The target is the protease inhibitor Inh from Roseibium, or possibly one domain of it: MKVQFVFLISSSLLLAACNTSSTGSGTPSVPDKDTPAVERGIPGEWNLKAMDSVLSCRVKVSGKKQDREGRATGFGCIGLDNFLMVDRWKREKGRVEFFRFADDRPVARVYRVSRDEFQGELLPSGREIVLKRR

The starting design was a 66-residue minibinder: SPELEAEIRYMREFLAAYERDMQEFTREVARVSPEAARAVEQAYREAIGMMRRLFREHIRRRRAQQ

The two are predicted to dock like this:
């Protein structure tokens, strides 16, 4: 109840909650998963939101632009299933998978829809998620 | 083995950082709602417990492969 509200106001979740600028519509249909002309690297700061709730969290993806794997850290990812324990990412063209601590099964799988947005699901639940660059 | 020792070091460091982040986040939440902070702390403590079990199991598997 108030837990969702507090997540939105905490300094970590407040930043995620205050970043509503990623509600963009009219984003052109991104070609399939491998579009170099619009691709930015995966590393950076992201907001992860489940479509079935108001919960979101901040995700730091570590590495350099050309990297295809690296560390990841979530801040305030409560209510996002196993993503609460995320520690790594791996990319294969337009597909990005996230992994939890000490486990080689992915906890999320997302596909690029634009330069600054991925969409997909938490695993194994299948809950729909959106990952938007801050 | 040097590889296993590096994995153990990484996992210990990850858990230590995770606990620090949990404490910091919980303090931020507590400034707004002490009751919400208790719920957040409980969720993180359950996650830390799970990660410690996964750590031990992972190390056991790695030793069995050697």
């Amino acid at each position: 109840m108030k837990v969702q509200f507090v997540f939105l106001i905490s300094s970590s979740l407040l930043l995620a909650a205050c970043n509503t600028s990623s509600t963009g519509s009219g984003t052109p249909s991104v070609p399939d998963k491998d579009t170099p002309a619009v691709e930015r690297g995966i590393p950076g700061e992201w907001n992860l939101k489940a479509m079935d709730s108001v919960l979101s969290c901040r995700v730091k993806v570590s590495g350099k632009k050309q990297d295809r794997e690296g560390r990841a850290t979530g801040f305030g990812c409560i209510g996002l299933d196993n993503f609460l324990m995320v520690d790594r990412w791996k990319r294969e063209k337009g597909r990005v998978e996230f992994f939890r601590f000490a486990d080689d099964r992915p906890v999320a799988r997302v596909y690029r829809v634009s330069r600054d947005e991925f969409q997909g699901e938490l695993l194994p639940s299948g809950r729909e998620i959106v990952l938007k660059r801050r | 083995s040097p590889e296993l020792e590096a994995e153990i070091r990484y996992m210990r460091e990850f858990l230590a950082a995770y606990e620090r982040d949990m404490q910091e986040f919980t303090r931020e939440v507590a400034r707004v709602s002490p009751e919400a902070a208790r719920a957040v702390e409980q969720a993180y403590r359950e996650a830390i417990g799970m990660m410690r079990r996964l750590f031990r199991e992972h190390i056991r598997r790695r030793r069995a492969q050697q």

The binder met its site with two helices. On the first, Tyr10 hydrogen-bonded to target Arg71 and Asp87, Tyr18 bonded to the backbone of target Leu84, and Phe25 lay against target Gly76. On the second, Val40, Tyr44, Ala47, Met50 and Met51 covered a nonpolar patch formed by target Ile78, Leu84 and Met85. Side chains from both helices gathered around target Phe101.

Binding was never measured; all structures and outcomes here are computed predictions. Each variant carried one or more swaps in the binder and was compared with the reference, the best design up to that point, from which it was made.

## Variant 1: Phe25 to Ile

Given the swap of Phe25 to Ile, the variant was expected to fall far short of the reference in binding. The phenyl ring had rested on target Gly76, whereas the variant could not be placed reliably. Glycine leaves its backbone exposed, and a shorter, β-branched side chain may have lacked the reach to cover it.

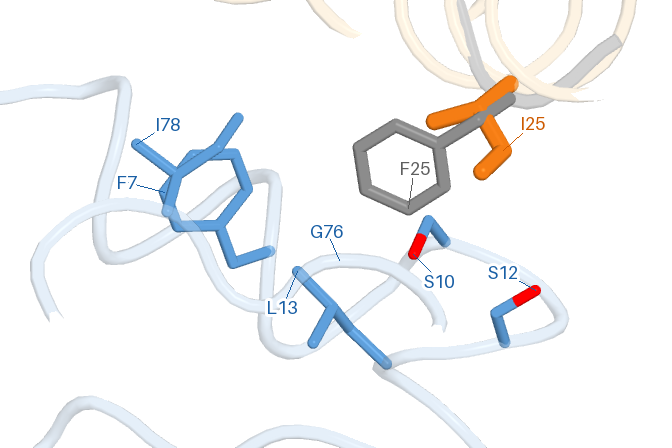
Phe25 to Ile, overlaid on the reference pose near target Gly76 and Ile78, with the old side chain gray, the new one orange and target residues blue. Throughout, dashed lines are the polar contacts of just the one model drawn; a bond that most other predictions lack is treated as absent in the text.

## Variant 2: Tyr10 to Trp

The Tyr10 to Trp variant's predicted affinity sank far below that of the reference. Tyrosine had hydrogen-bonded to target Arg71 and Asp87; with tryptophan, no dependable complex emerged. The bulkier indole, lacking a hydroxyl, probably suited this charged pair poorly.

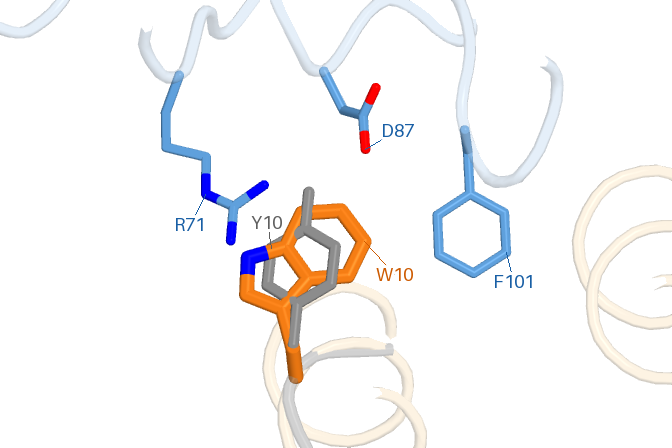
Tyr10 to Trp, overlaid on the reference pose beside target Arg71, Asp87 and Phe101.

## Variant 3: Glu28 to Asn

With Glu28 changed to Asn, modelled engagement with the target remained steady. The binder shifted, but neither side chain made a lasting contact, which may explain why removing the charge mattered little. The reference was retained.

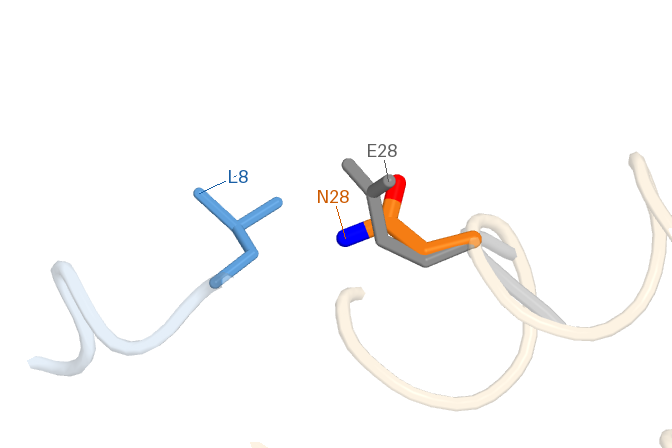
Glu28 to Asn near target Leu8, with the old binder overlaid on the new pose.

## Variant 4: Positions 10, 25 and 29

Given Tyr10 to Trp, Phe25 to Ser and Val29 to Leu, the variant was expected to bind far more weakly than the reference. Its placement was uncertain. Val29 had made no steady contact, but the other swaps removed the partners of target Arg71, Asp87 and Gly76. Tryptophan alone had already been very costly, so the effects of serine and leucine remained unknown.

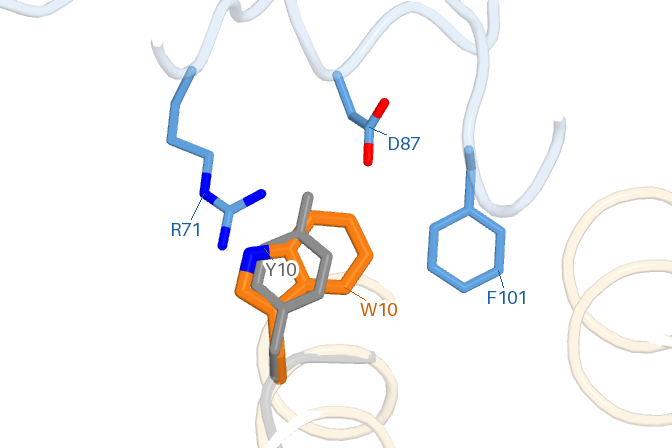
Tyr10 to Trp in the triple variant, overlaid on the reference pose near target Arg71, Asp87 and Phe101.

## Variant 5: Phe55 to His

The Phe55 to His variant's computed affinity stayed about level with the reference. Although the binder moved, histidine lay against target Phe101 as phenylalanine had, suggesting that a more polar flat ring could serve here. The swap was not kept.

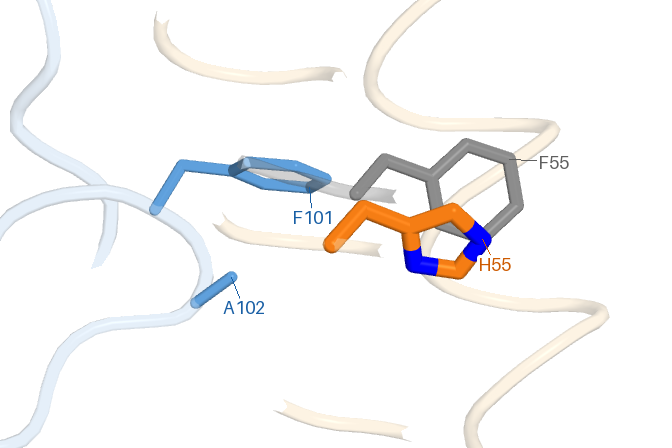
Phe55 to His beside target Phe101 and Ala102.

## Variant 6: His58 to Arg

With His58 changed to Arg, predicted engagement intensified. Histidine had only grazed target Ala102. Arginine pressed against it, hydrogen-bonded to its backbone and formed a salt bridge with target Asp104. A long, positive side chain probably suited this acidic loop.

The binder also shifted, losing the bond from its Tyr10 to target Arg71 and the contact of its Met11 with target Ala102. This variant became the reference.

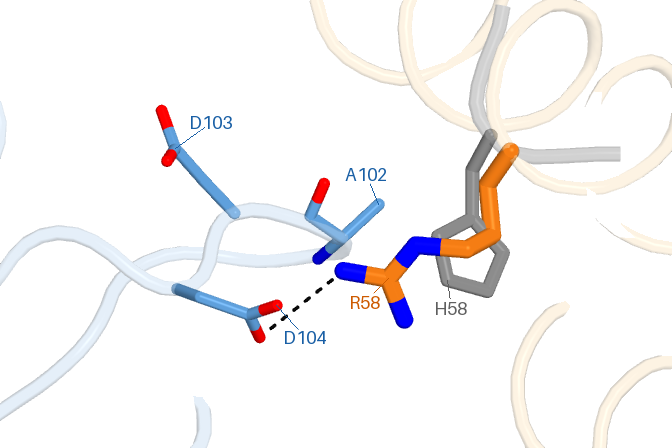
His58 to Arg beside target Ala102, Asp103 and Asp104.

## Variant 7: Positions 24, 28 and 47

Given Glu24 to Trp, Glu28 to Asp and Ala47 to Gly, binding was expected to fall far short of the reference. Glu24 had leaned on target Phe75, Glu28 had brushed it, and Ala47 had sat against target Leu84 and Met85. The variant found no convincing position. Glycine may have loosened the helix, or tryptophan crowded the interface, but the effects could not be separated.

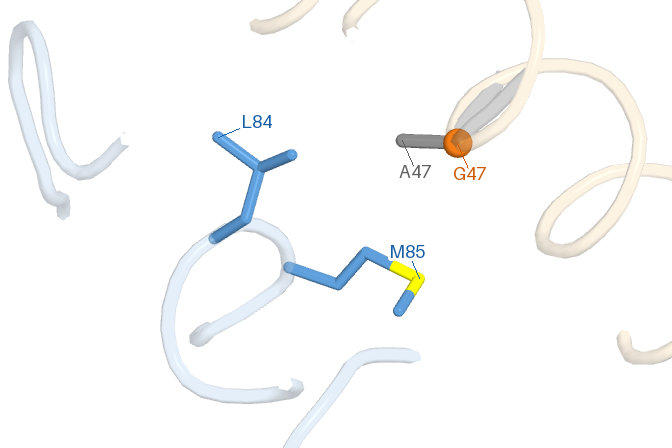
Ala47 to Gly, overlaid on the reference pose beside target Leu84 and Met85.

## Variant 8: Phe25 to Tyr

The Phe25 to Tyr variant's predicted affinity roughly matched that of the reference, which was retained. Phenylalanine by now touched target Phe75, Gly76 and Ile78. Tyrosine kept the last two contacts, which apparently sufficed, and its hydroxyl added no bond to the target.

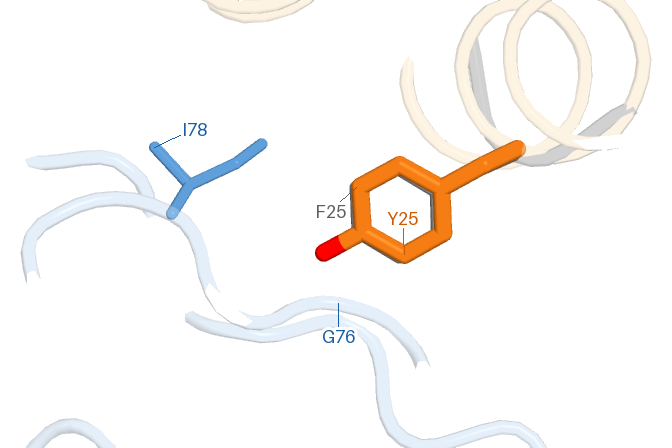
Phe25 to Tyr near target Gly76 and Ile78, with the old binder overlaid on the new pose.

## Variant 9: Phe25 to Met

With Phe25 changed to Met, computed engagement held steady. Methionine gave up target Phe75 and Ile78, stayed on Gly76 and reached target Val3. The position therefore seemed to need enough length to cover the glycine, with or without a ring. Phenylalanine stayed in the design.

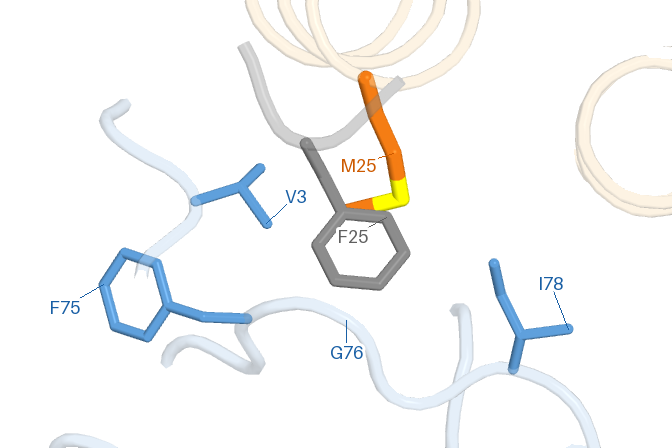
Phe25 to Met among target Val3, Phe75, Gly76 and Ile78.

## Variant 10: Phe14 to Met

Given Phe14 to Met, the variant was expected to bind much less well than the reference. The ring had lain against target Asp87 and Phe101, whereas methionine merely skimmed target Val86. As the binder shifted, its Tyr18 settled on target Leu84 and Met85, but its Leu15, Ala47 and Arg58 lost links to target Phe101, Met85 and Asp104, respectively. The rigid ring had probably helped seat both helices.

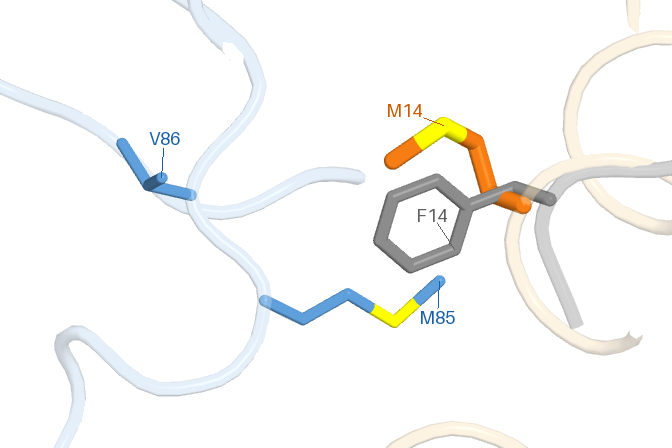
Phe14 to Met near target Met85 and Val86, with the old binder overlaid on the new pose.

## Variant 11: Arg58 to Ile

The Arg58 to Ile variant's modelled affinity dropped far below the reference, and no reliable arrangement was found. Short and nonpolar, isoleucine could offer neither arginine's hydrogen bond to target Ala102 nor a charge to complement target Asp104, a plausible cause of the loss.

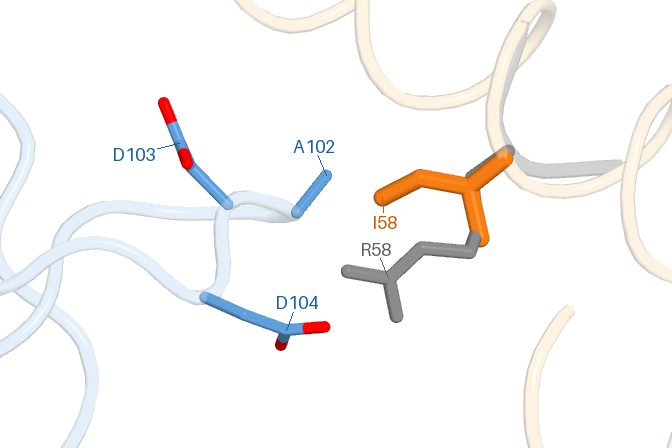
Arg58 to Ile, overlaid on the reference pose beside target Ala102, Asp103 and Asp104.

## Variant 12: Positions 14, 47 and 51

With Phe14 to Ile, Ala47 to Leu and Met51 to Arg, predicted engagement faded sharply. The original residues had together covered target Leu84, Met85, Asp87 and Phe101; the variant had no well-defined fit. Losing a ring, adding bulk or placing a charge among nonpolar groups could each have contributed.

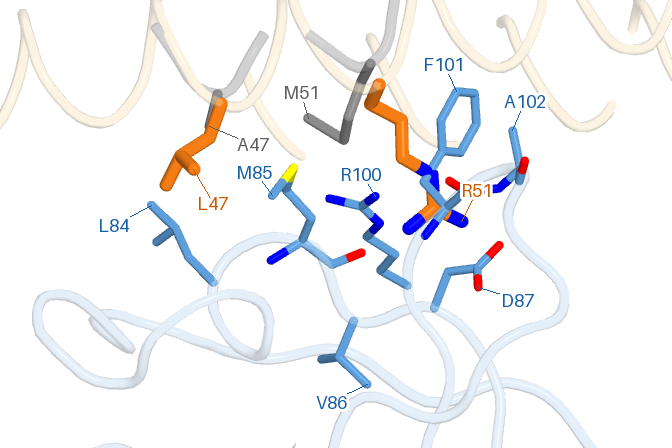
Met51 to Arg and Ala47 to Leu, overlaid on the reference pose near target Leu84, Met85 and Phe101.

## Variant 13: Tyr18 to Met

Given Tyr18 to Met, the variant was expected to trail the reference in binding by a wide margin. Tyrosine had hydrogen-bonded to the backbone of target Leu84, while methionine's contacts were too uncertain to assign. The swap removed both ring and hydroxyl, so it did not show which mattered.

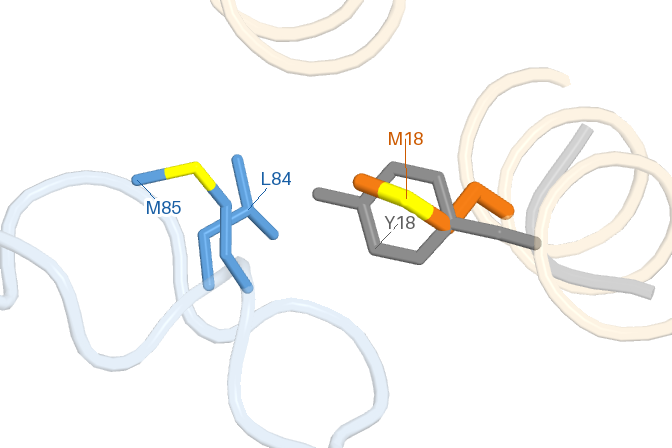
Tyr18 to Met beside target Leu84 and Met85.

## Variant 14: Phe55 to Pro

The Phe55 to Pro variant's computed affinity sank far below the reference. Proline still touched target Phe101, but binder Leu15 no longer did. Lacking a backbone amide hydrogen, proline may have distorted the second helix and disturbed the cluster around that target ring.

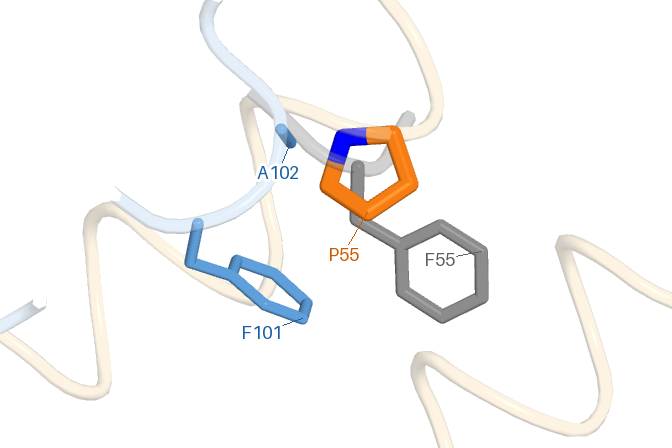
Phe55 to Pro near target Phe101 and Ala102, with the old binder overlaid on the new pose.

## Variant 15: Phe55 to Ile

With Phe55 changed to Ile, modelled engagement weakened. Isoleucine kept the contact with target Phe101, which gained binder Leu54 but lost binder Leu15. The binder's Ala47 and Arg58 also lost their packing against target Leu84 and Ala102, respectively. A branched side chain seemed to fit less well than a flat ring.

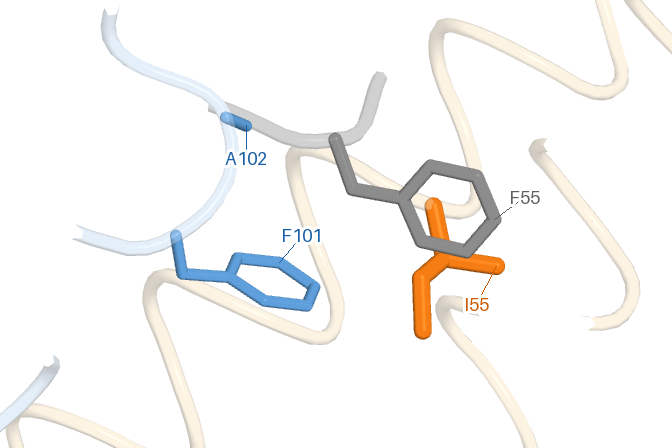
Phe55 to Ile beside target Phe101 and Ala102.

## Variant 16: Met11 to Gly

Given Met11 to Gly, the variant was expected to surpass the reference in binding. Methionine had rested on target Phe101, which glycine scarcely reached. Binder Tyr10 now met that ring, and binder Leu54 met target Ala102. Less favorably, binder Phe25 left target Phe75, and binder Arg58 neared the like charge of target Arg88.

Glycine usually destabilizes helices, but removing bulk here may have let neighboring residues settle closer. This variant became the reference.

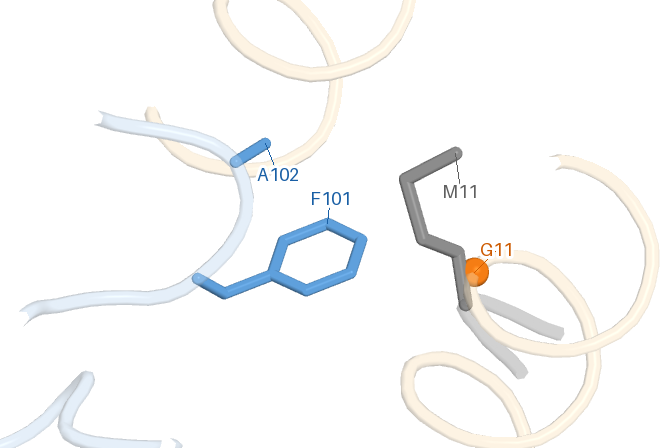
Met11 to Gly beside target Phe101 and Ala102.

## Variant 17: Positions 18, 23 and 28

For the variant combining Tyr18 to Phe, Gln23 to Val and Glu28 to Met, predicted affinity rose above the reference. Phe18 lay against target Leu84 in place of the former hydrogen bond, suggesting that the ring was what methionine had lacked there. Position 23 made no steady contact before or after. Met28 reached target Phe75, as did binder Asp21, Glu24 and Phe25, and binder Arg58 was no longer close to target Arg88.

Covering target Phe75 plausibly helped, although no single swap could be credited. All three passed into the new reference.

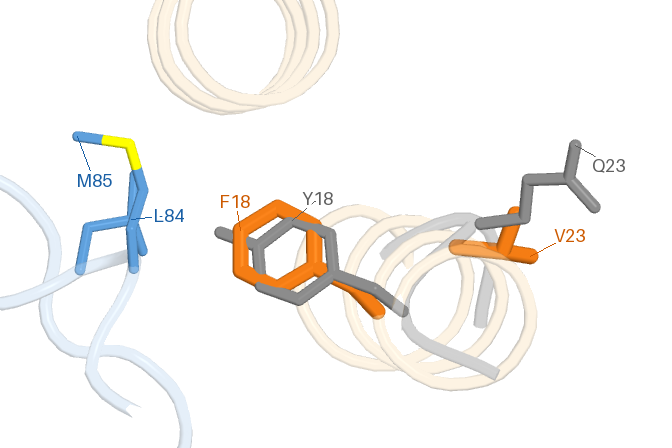
Tyr18 to Phe and Gln23 to Val, shown with target Leu84 and Met85.

## Variant 18: Arg58 to Lys

With Arg58 changed to Lys, computed engagement remained about the same. Lysine stayed against target Ala102 without the salt bridge to target Asp104, and binder Leu54 lost touch with that alanine. The bridge thus appeared dispensable when the side chain was still long and positive. Arginine was retained.

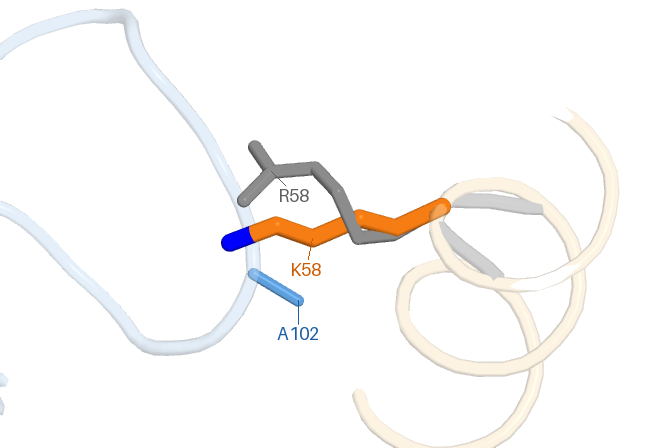
Arg58 to Lys near target Ala102, with the old binder overlaid on the new pose.

## The final design and the site's preferences

The best design overall was variant 17: SPELEAEIRYGREFLAAFERDMVEFTRMVARVSPEAARAVEQAYREAIGMMRRLFRERIRRRRAQQ

It carried Met11 to Gly, Tyr18 to Phe, Gln23 to Val, Glu28 to Met and His58 to Arg, and was predicted to bind far better than the start, with a confidently modelled interface.

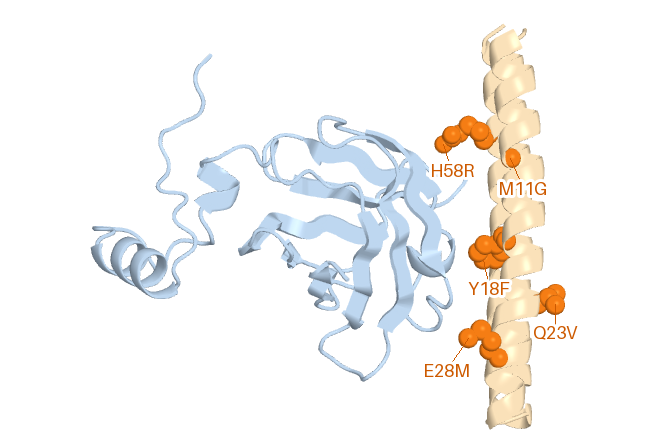
The final complex, with the target pale blue, the binder pale orange and side chains that differ from the start as orange spheres.

The predictions favored a largely nonpolar binder face with polar residues at one end. Binder Phe14, Leu15, Met51 and Phe55 enclosed target Phe101, with rings preferred at 14 and 55 and glycine preferred over methionine at 11. A ring at binder position 18 joined Val40, Tyr44, Ala47 and Met50 over the target's Ile78, Leu84 and Met85. Binder position 25 accepted a ring or methionine across target Gly76, and Met28 belonged to a favored combination covering target Phe75. At the polar end, the predictions favored tyrosine at 10, facing target Arg71 and Asp87, and arginine or lysine at 58, beside the target's acidic loop.

They disfavored isoleucine at binder positions 25, 55 and 58, methionine at 14 and 18, tryptophan at 10 and proline at 55. Changes to binder Ala47 and Met51 also warranted caution, although they were tested only alongside other swaps.